# A nanobody against a bacterial GyrI-like protein

The target is a bacterial GyrI-like domain-containing protein, and the sequence here may be only one domain of it.

Target sequence: MKYEWRKHEKEVYGMKQTPMVIEVPAQQFIMIDGISNPNHQAFSDQVSALFSLAYAIKMGYKNIQDYTVYPLEGIWRQTQDNEKLDKNLLEYTLMIRQPDFITQDMFFESLERVKRKSLILYTMSLS

Starting nanobody: DVQLVESGGGLVQPGGSLRLSCAASESIFKGNVMAWYRQGPGEQRELVAVIVPDGTTWYADSVKGRFTISRDNAKNMVYLLMSNLRPEDTAVYYCNRNRLGPWGQGTQVTVSS

This is the structural model for those sequences.
């Protein structure tokens, strides 16, 4: 059976009208760091690359457990330059959750396959 | 050989709706993450929405809640349903698997009162 986060994790990904405190177990993510205006071409490339890797991992290992690719998440930070000389520059980490069974070896194997197709030039990690 | 054909653009009033279509060659479409991009006058092409073959989507903040991307894997088609359109949505819209090309001619969307 295919694991679908929309159906099976409604308490984490559901929409609520009131603030709630929920306990979220440890999760792992594939990630890419950037420093750019979100409208810059680099951001667009990074989003596309991260989804391409997420799909490659799923297709490479769906025989173990099939699942729907998780949504993109991001953390945005102001640059460490407090003078804000380039007022629209942000540091960010883009990430897509991976099921717990995805190992570092599986991640690197999938990343190597995607890199050979010339779609990704960015450093990515699994944490 | 034509690899990407965007259609469905037009002139609409603010608040209106349009549905864009993209017919892609099998080599571009099959098994690939697909996306819509747009380019306004004097601007760089920006990513609007992404769809993974399994149905997971992503939207730029500027269109979230108003635009819906979808795909028909059997027909090699990608769609963008645009609702509650605003003047700032005026652009040429393109679909592709990534930004590296080749690009179609795009379809013009103009939102004007």
């Amino acid at each position: 059976m295919k694991y679908e986060w929309r159906k099976h994790e409604k308490e984490v990904y559901g929409m609520k009208q009131t603030p709630m405190v929920i306990e979220v177990p440890a999760q792992q993510f594939i990630m890419i760091d950037g420093i750019s205006n979100p409208n810059h071409q680099a951001f667009s490339d990074q989003v596309s690359a991260l989804f391409s890797l997420a799909y490659a991992i799923k297709m490479g290992y769906k025989n173990i457990q099939d699942y729907t690719v998780y949504p993109l998440e991001g953390i945005w930070r102001q640059t460490q330059d407090n003078e804000k000389l380039d007022k629209n520059l942000l540091e960010y980490t883009l990430m897509i959750r991976q099921p717990d069974f995805i190992t570092q070896d599986m991640f690197f194997e999938s990343l190597e396959r995607v890199k050979r197709k010339s779609l990704i030039l960015y450093t990515m990690s699994l944490s | 050989d034509v690899q990407l054909v965007e259609s469905g653009g037009g002139l609409v009033q603010p608040g209106g709706s349009l549905r864009l279509s993209c017919a892609a060659s099998e080599s571009i479409f099959k098994g690939n993450v697909m996306a819509w991009y747009r380019q306004g006058p004097g601007e760089q092409r920006e990513l609007v929405a992404v769809i993974v073959p399994d149905g997971t989507t992503w939207y730029a903040d500027s269109v979230k809640g108003r635009f819906t991307i979808s795909r028909d894997n059997a027909k090699n088609m990608v769609y963008l349903l645009m609702s509650n359109l605003r003047p700032e949505d005026t652009a040429v819209y393109y679909c592709n698997r990534n930004r590296l090309g080749p690009w179609g001619q795009g379809t013009q969307v103009t939102v004007s009162s």

The site combines a helical face, including target Ser44, Asp45, Phe51, Tyr55 and Lys58, with a loop carrying Thr68, Val69 and Leu72. The nanobody meets it with its three binding loops (CDRs) and some framework. Residues are numbered sequentially along each chain, without an antibody scheme.

Every structure and every verdict on binding comes from computation, and none has been measured. Each mutant is built on the best design so far, the current lead, and compared with it.

## CDR2 and CDR3 against the helical face

How would you describe the impact of p.Val52Phe with p.Arg99Lys on binding? Strongly negative, the prediction says, and no reliable complex emerges. In the starting design, CDR2's Val52 nestles against target Phe51, Tyr55 and Val69, while CDR3's Arg99 touches target Gln41 and forms a salt bridge with Asp45. Lysine keeps the charge, so the bulky new ring is the likelier problem, though the edits are not tested apart.

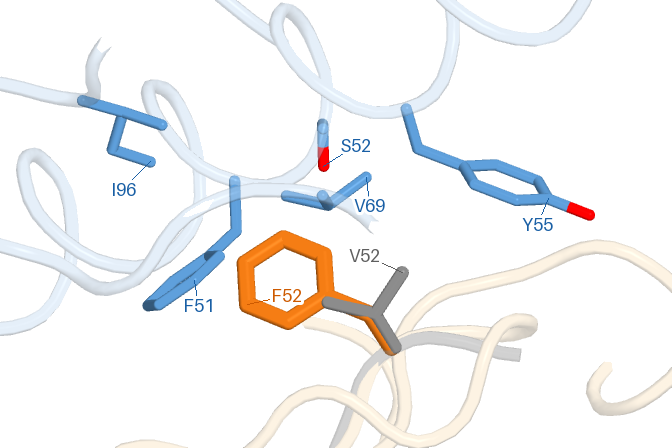
The p.Val52Phe edit is laid onto the earlier pose near target Phe51, Tyr55 and Val69, with the old side chain gray, the new one orange and target residues blue. In every panel, a dashed line is a polar contact in that particular model; the text follows the consensus of the predictions, so the two can differ.

Is binding diminished in the mutant with p.Gly55Pro and p.Arg99Gln? No; it is predicted to be enhanced, and both edits are carried forward. Binder Gln99 gives up the salt bridge and the Gln41 contact, resting against target Ser44 and Asp45, so a positive charge appears dispensable here. Binder position 55 makes no lasting contact before or after, although proline may stiffen the CDR2 turn. The contacts do not explain the gain.

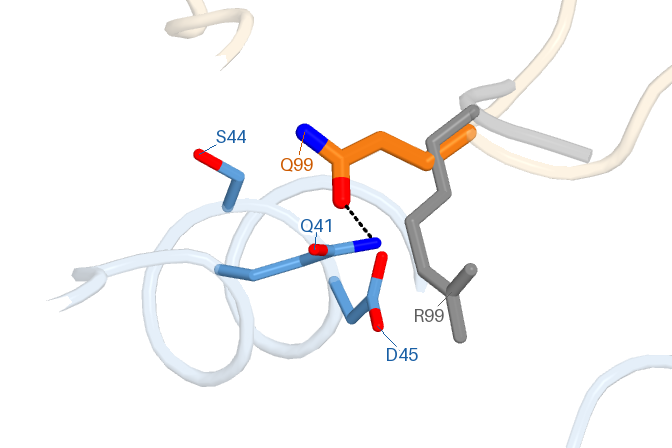
The p.Arg99Gln edit is shown with target Gln41, Ser44 and Asp45.

Does the mutant with p.Pro53Ser and p.Thr56Asp represent an improvement? No, a large predicted regression, with no trustworthy placement. In the current lead's CDR2, Pro53 leans on target Tyr55, and Thr56 touches target Val69 and hydrogen-bonds to its backbone. Serine offers the aromatic ring less nonpolar surface, and aspartate puts a charge where a hydroxyl and a methyl sat. Either could be costly.

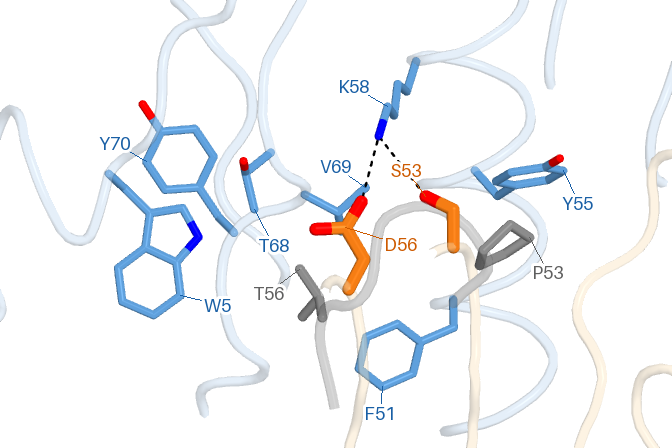
The edits p.Thr56Asp and p.Pro53Ser appear with target Tyr55, Thr68 and Val69.

Is p.Asn98Arg with p.Gln99Trp an upgrade over the current lead? No, it's a steep downgrade in the model, which cannot settle on a complex. Binder Asn98 has no consistent partner, and Gln99 lies against target Ser44 and Asp45. Two very large side chains may be more than CDR3 can fit against this helix.

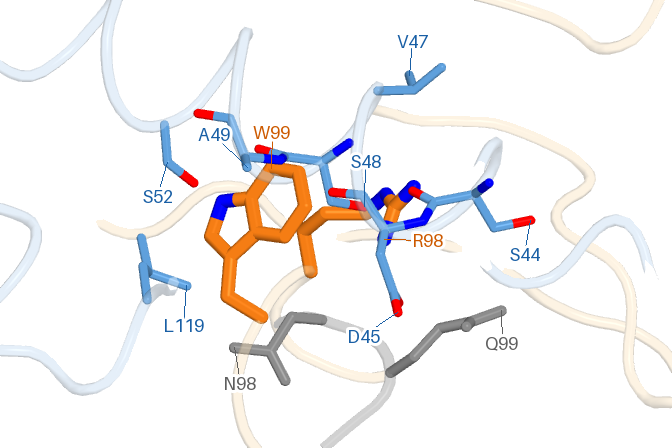
The edits p.Gln99Trp and p.Asn98Arg are laid onto the earlier pose near target Ser44, Asp45 and Ser48.

## The aromatic patch and the neighboring loop

What is the impact of p.Val50Pro with p.Pro53Met? Very negative, most likely: the predicted docking becomes unreliable. In the current lead, binder Val50 touches target Phe51 and Pro53 touches target Tyr55. Proline at 50 removes a backbone hydrogen-bond donor and may distort the strand entering CDR2, while methionine swaps a compact ring for a long, flexible chain.

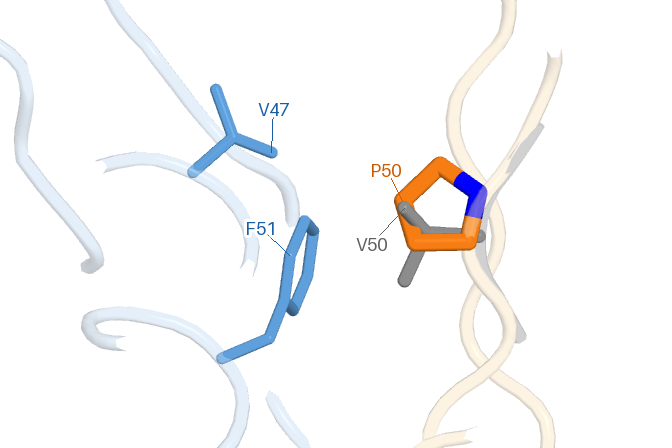
The p.Val50Pro edit is laid onto the earlier pose beside target Val47 and Phe51.

Is binding diminished by p.Val52Ile with p.Asp54Glu? Yes, greatly diminished in the prediction, with no credible binding mode. Binder Val52 sits against target Phe51 and Tyr55. Binder Asp54 pairs with target Lys58, touches Thr68 and hydrogen-bonds to the Val69 backbone. Each edit keeps the chemistry and adds just one carbon, which suggests that at least one of these positions has little room to spare.

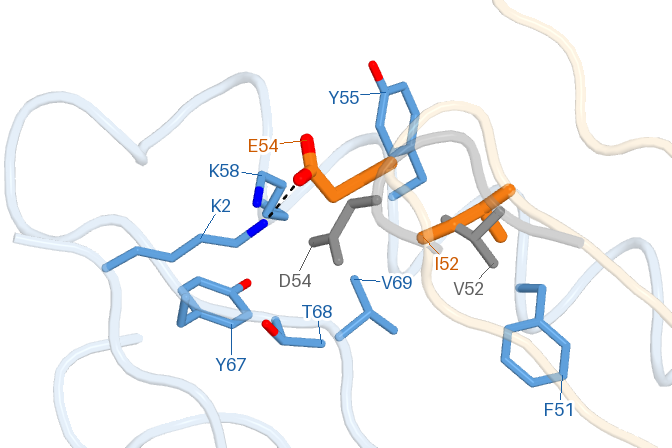
The edits p.Asp54Glu and p.Val52Ile are shown among target Phe51, Tyr55, Lys58 and Val69.

Does the mutant with p.Thr56Leu and p.Gln99Leu improve on the current lead? No, it is a predicted regression, though the complex still forms. Binder Leu56 touches target Val69 and Pro71 but cannot make threonine's hydrogen bond, and nearby Asp54 loses both its Thr68 contact and its bond to the Val69 backbone. Binder Leu99 keeps target Asp45 and exchanges Ser44 for Ser48.

Elsewhere, binder Val33 reaches target Tyr55, and binder Tyr37 hydrogen-bonds to target Ser48. These gains apparently fail to repay the loosened grip on the target's loop.

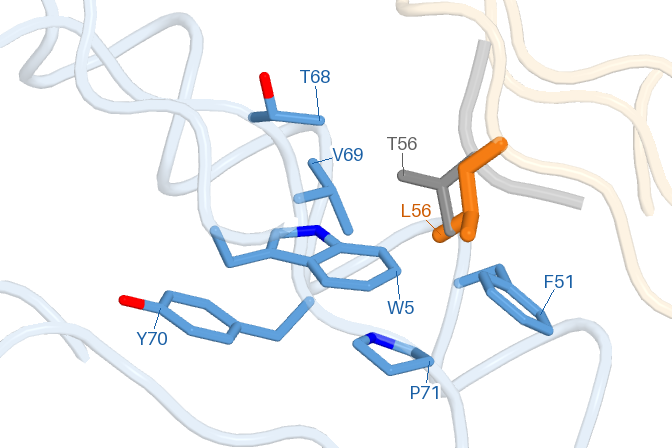
The p.Thr56Leu edit is shown with target Thr68, Val69 and Pro71.

Is the combination of p.Asn32Thr, p.Val33Glu and p.Asp54Pro an upgrade? No, the model makes it a severe downgrade and finds no dependable arrangement. In CDR1, Asn32 only grazes target Lys117, while Val33 rests on target Phe51, an unpromising place for glutamate's charge. Proline at binder position 54 also removes the carboxylate that pairs with target Lys58. The blame cannot be divided among them.

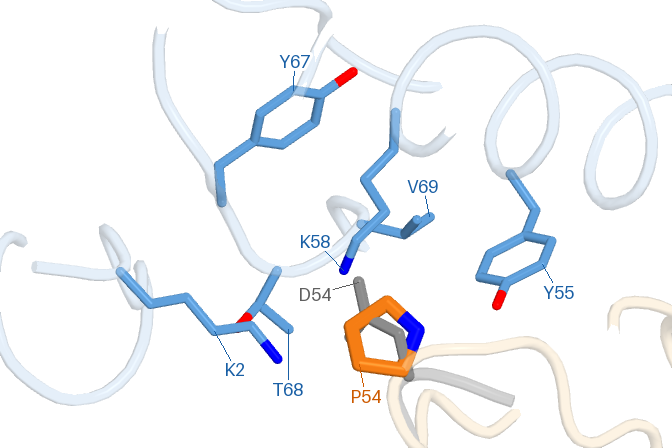
The p.Asp54Pro edit is laid onto the earlier pose near target Lys58, Thr68 and Val69.

## The flanking loops and CDR2

How would you describe the impact of p.Lys30Ser with p.Asn98Val? Positive, according to the prediction, and this mutant becomes the current lead. Binder Val98 settles against target Ser48, where asparagine made no regular contact, and binder Val33 adds target Tyr55 to its partners. Position 30 in CDR1 has no steady partner either way. A compact nonpolar side chain at 98 plausibly fills a gap along the helix, but the serine may contribute too.

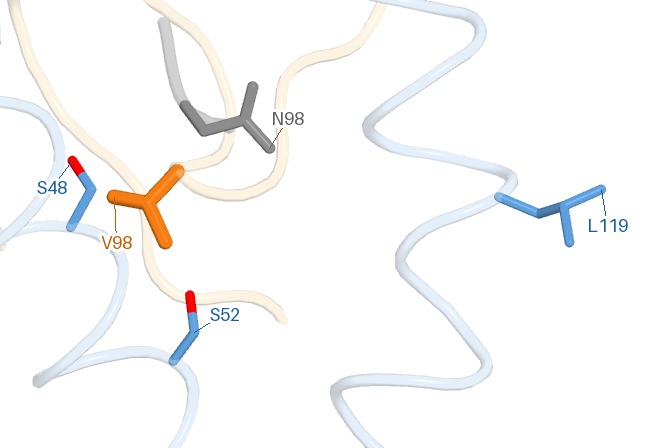
The p.Asn98Val edit is shown with target Ser48, Ser52 and Leu119.

Is binding diminished in the mutant with p.Asp54Asn and p.Gly101Ala? Yes, sharply, in the model, which no longer places the nanobody with any certainty. Asparagine is about the size of aspartate but lacks the charge for binder position 54's salt bridge to target Lys58. CDR3's Gly101 has no stable contact, so the lost charge is the natural suspect, although alanine could alter the loop's shape.

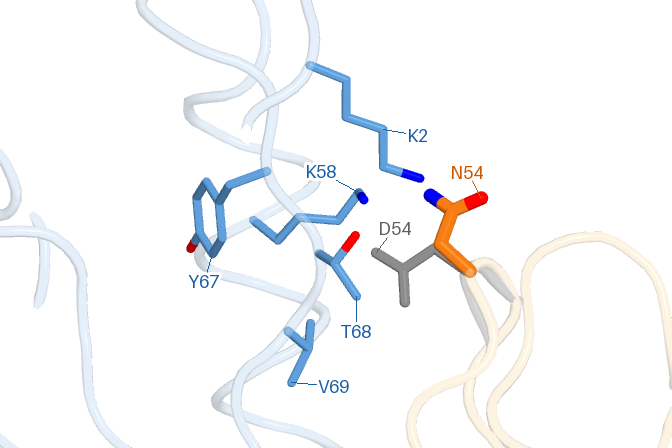
The p.Asp54Asn edit appears with target Lys2, Lys58, Thr68 and Val69.

Does the mutant with p.Val52Thr, p.Leu100Phe and p.Gly101Asn represent an improvement? Yes, a predicted improvement, and all three edits are kept. Binder Thr52, shaped much like valine, stays against target Phe51 and Tyr55 but lets go of Val69. In CDR3, Phe100 has no regular contact, like the leucine before it, and Asn101 merely brushes target Leu119.

New hydrogen bonds form elsewhere, from the backbone of binder Pro55 to target Arg6 and from binder Gln99 to target Ser48. The gain may therefore reflect a subtle reseating of the loops, which cannot be credited to any one edit.

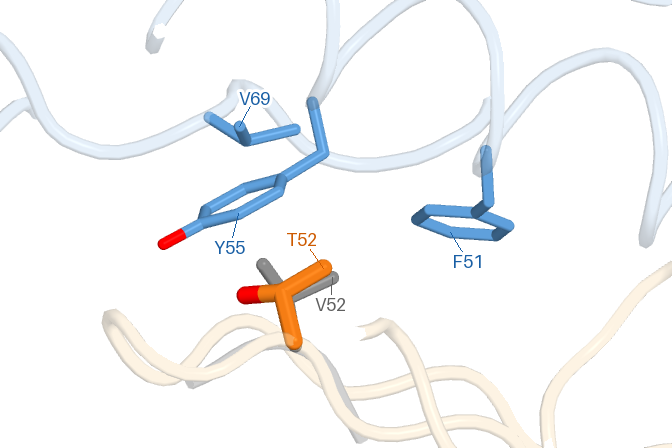
The p.Val52Thr edit is shown with target Phe51, Tyr55 and Val69.

## The CDR2 turn and the helix contacts

Is p.Asp54Pro with p.Thr57Leu an upgrade over the current lead? No, it's a major predicted downgrade, leaving no convincing complex. Binder Asp54 by now forms salt bridges with both target Lys2 and Lys58, alongside its contacts with Thr68 and Val69. Binder Thr57 only skims target Arg6. Proline cannot pair with either lysine and may reshape the turn, making it the more probable cause.

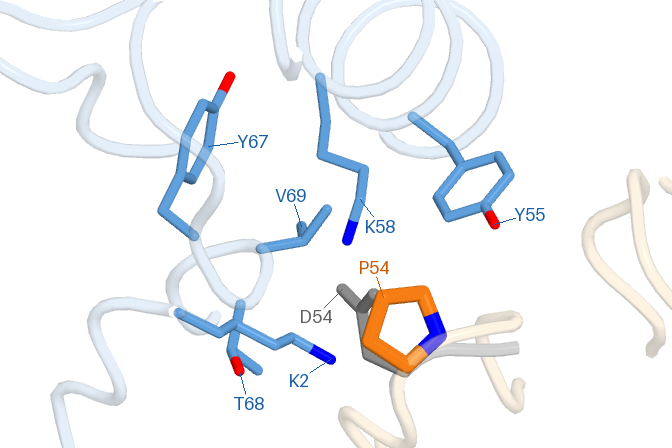
The p.Asp54Pro edit is laid onto the earlier pose near target Lys2, Lys58 and Val69.

What is the impact of p.Asp54Gln with p.Thr56Ala? Strongly negative, most likely, as the modelled binding mode becomes uncertain. Both original binder residues hydrogen-bond to the target's Val69 backbone. Glutamine is longer than aspartate and offers the target's lysines no charge, while alanine lacks threonine's hydroxyl. Together they probably release CDR2 from the target's loop.

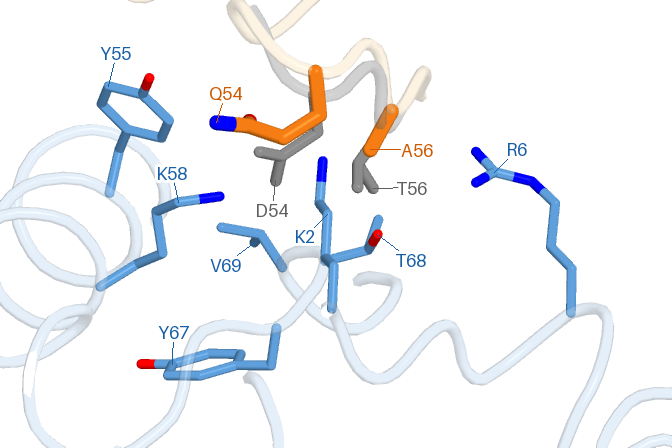
The edits p.Asp54Gln and p.Thr56Ala are shown with target Lys2, Lys58, Thr68 and Val69.

Is binding diminished by p.Val33Phe with p.Gln99Gly? Yes, heavily, by the prediction, which yields no secure fit. Binder Val33 lies against target Phe51 and Tyr55, where a larger ring may crowd them. In the current lead, binder Gln99 hydrogen-bonds to target Ser48, Ser118 and the Asp45 backbone, and also touches Ala49. Glycine has no side chain to do that work.

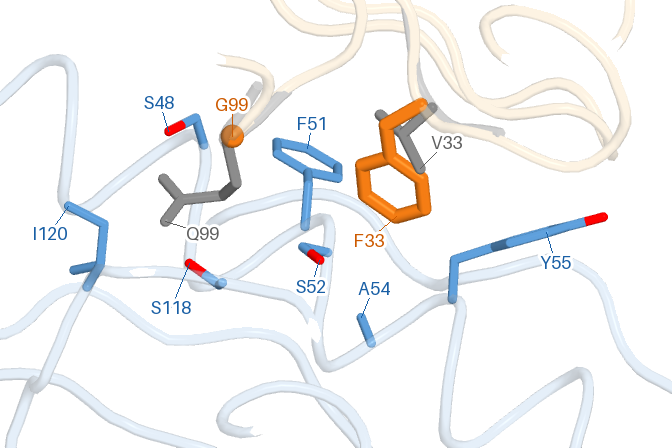
The edits p.Gln99Gly and p.Val33Phe appear with target Ser48, Phe51, Tyr55 and Ser118.

Does the mutant with p.Pro53Glu and p.Val98Asn represent an improvement? No, a large computed regression, with no well-defined complex. Glutamate brings a charge to binder Pro53's place against target Tyr55, and asparagine replaces the valine lying along target Ser48 and Ser52. Earlier designs docked with Asn98, which points toward the glutamate, though their sequences differed elsewhere too.

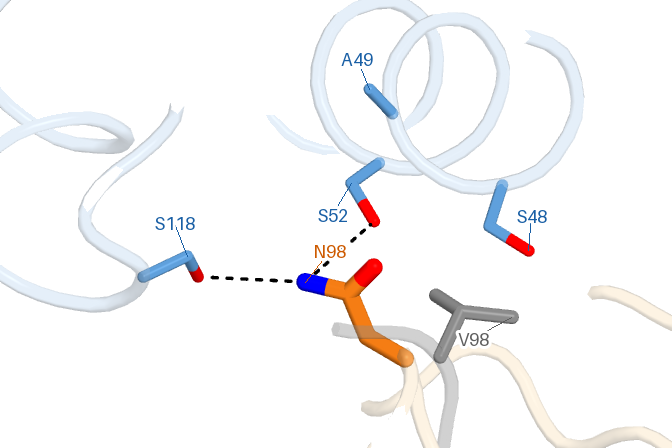
The p.Val98Asn edit is shown with target Ser48, Ala49 and Ser52.

Is p.Asp54Pro with p.Thr56Lys an upgrade? No, it's a deep downgrade in the model, and the nanobody's position is left unresolved. Binder Asp54 and Thr56 both hold the target's Val69 backbone in the current lead. These edits remove both side chains and bring a positive charge near target Lys2 and Lys58, so repulsion may compound the lost bonds.

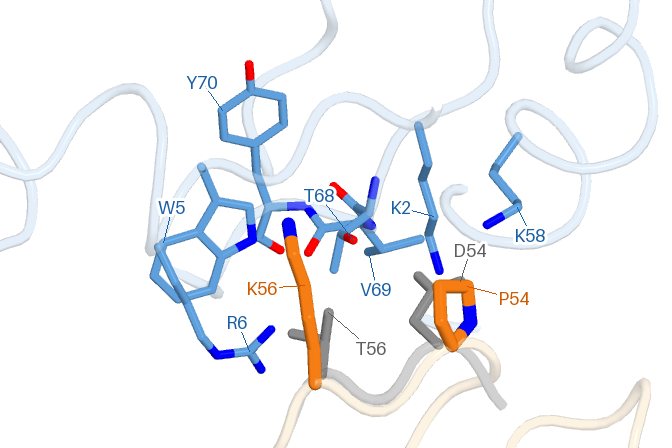
The edits p.Asp54Pro and p.Thr56Lys are laid onto the earlier pose near target Lys2, Lys58 and Val69.

## What this target wants from a binder

The best design carries p.Lys30Ser, p.Val52Thr, p.Gly55Pro, p.Asn98Val, p.Arg99Gln, p.Leu100Phe and p.Gly101Asn. It is predicted to bind far better than the starting nanobody, through an interface modelled with confidence.

Final sequence: DVQLVESGGGLVQPGGSLRLSCAASESIFSGNVMAWYRQGPGEQRELVAVITPDPTTWYADSVKGRFTISRDNAKNMVYLLMSNLRPEDTAVYYCNRVQFNPWGQGTQVTVSS

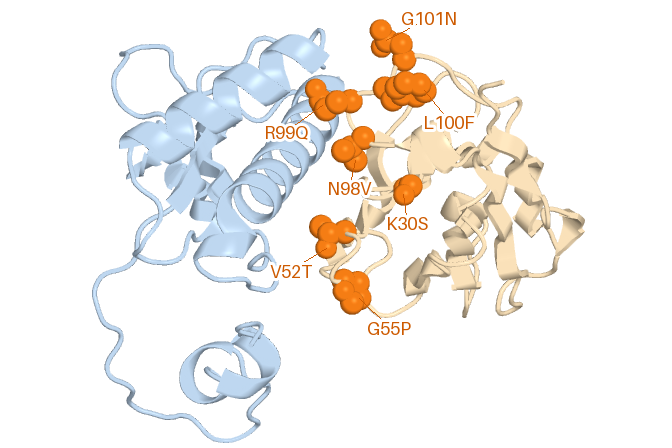
The whole final complex shows the target in pale blue and the binder in pale orange, with side chains that differ from the start as orange spheres.

The predictions favor compact side chains against target Phe51 and Tyr55: binder Val33, Val50, Pro53, and threonine or valine at 52. Binder Trp58, never edited, covers target Phe43, Val47, Phe51 and Leu72. Framework Leu47, also untested, touches target Val47 and makes a backbone hydrogen bond to Ser44.

At the target's loop, they favor a short acid at binder position 54, reaching target Lys2 and Lys58, and a small hydroxyl-bearing residue at 56. Both bond to the Val69 backbone, with binder Pro55 between them. Every mutant that replaces Asp54 or Thr56 fares worse, although each carries other edits too.

Along the helix near target Ser48, the predictions favor a small nonpolar residue at binder position 98 and a neutral hydrogen-bonding glutamine at 99. They argue against extra bulk or charge on the aromatic patch, very large side chains at 98 and 99 together, and trading the hydrogen bonds to the target's Val69 backbone for more nonpolar contact.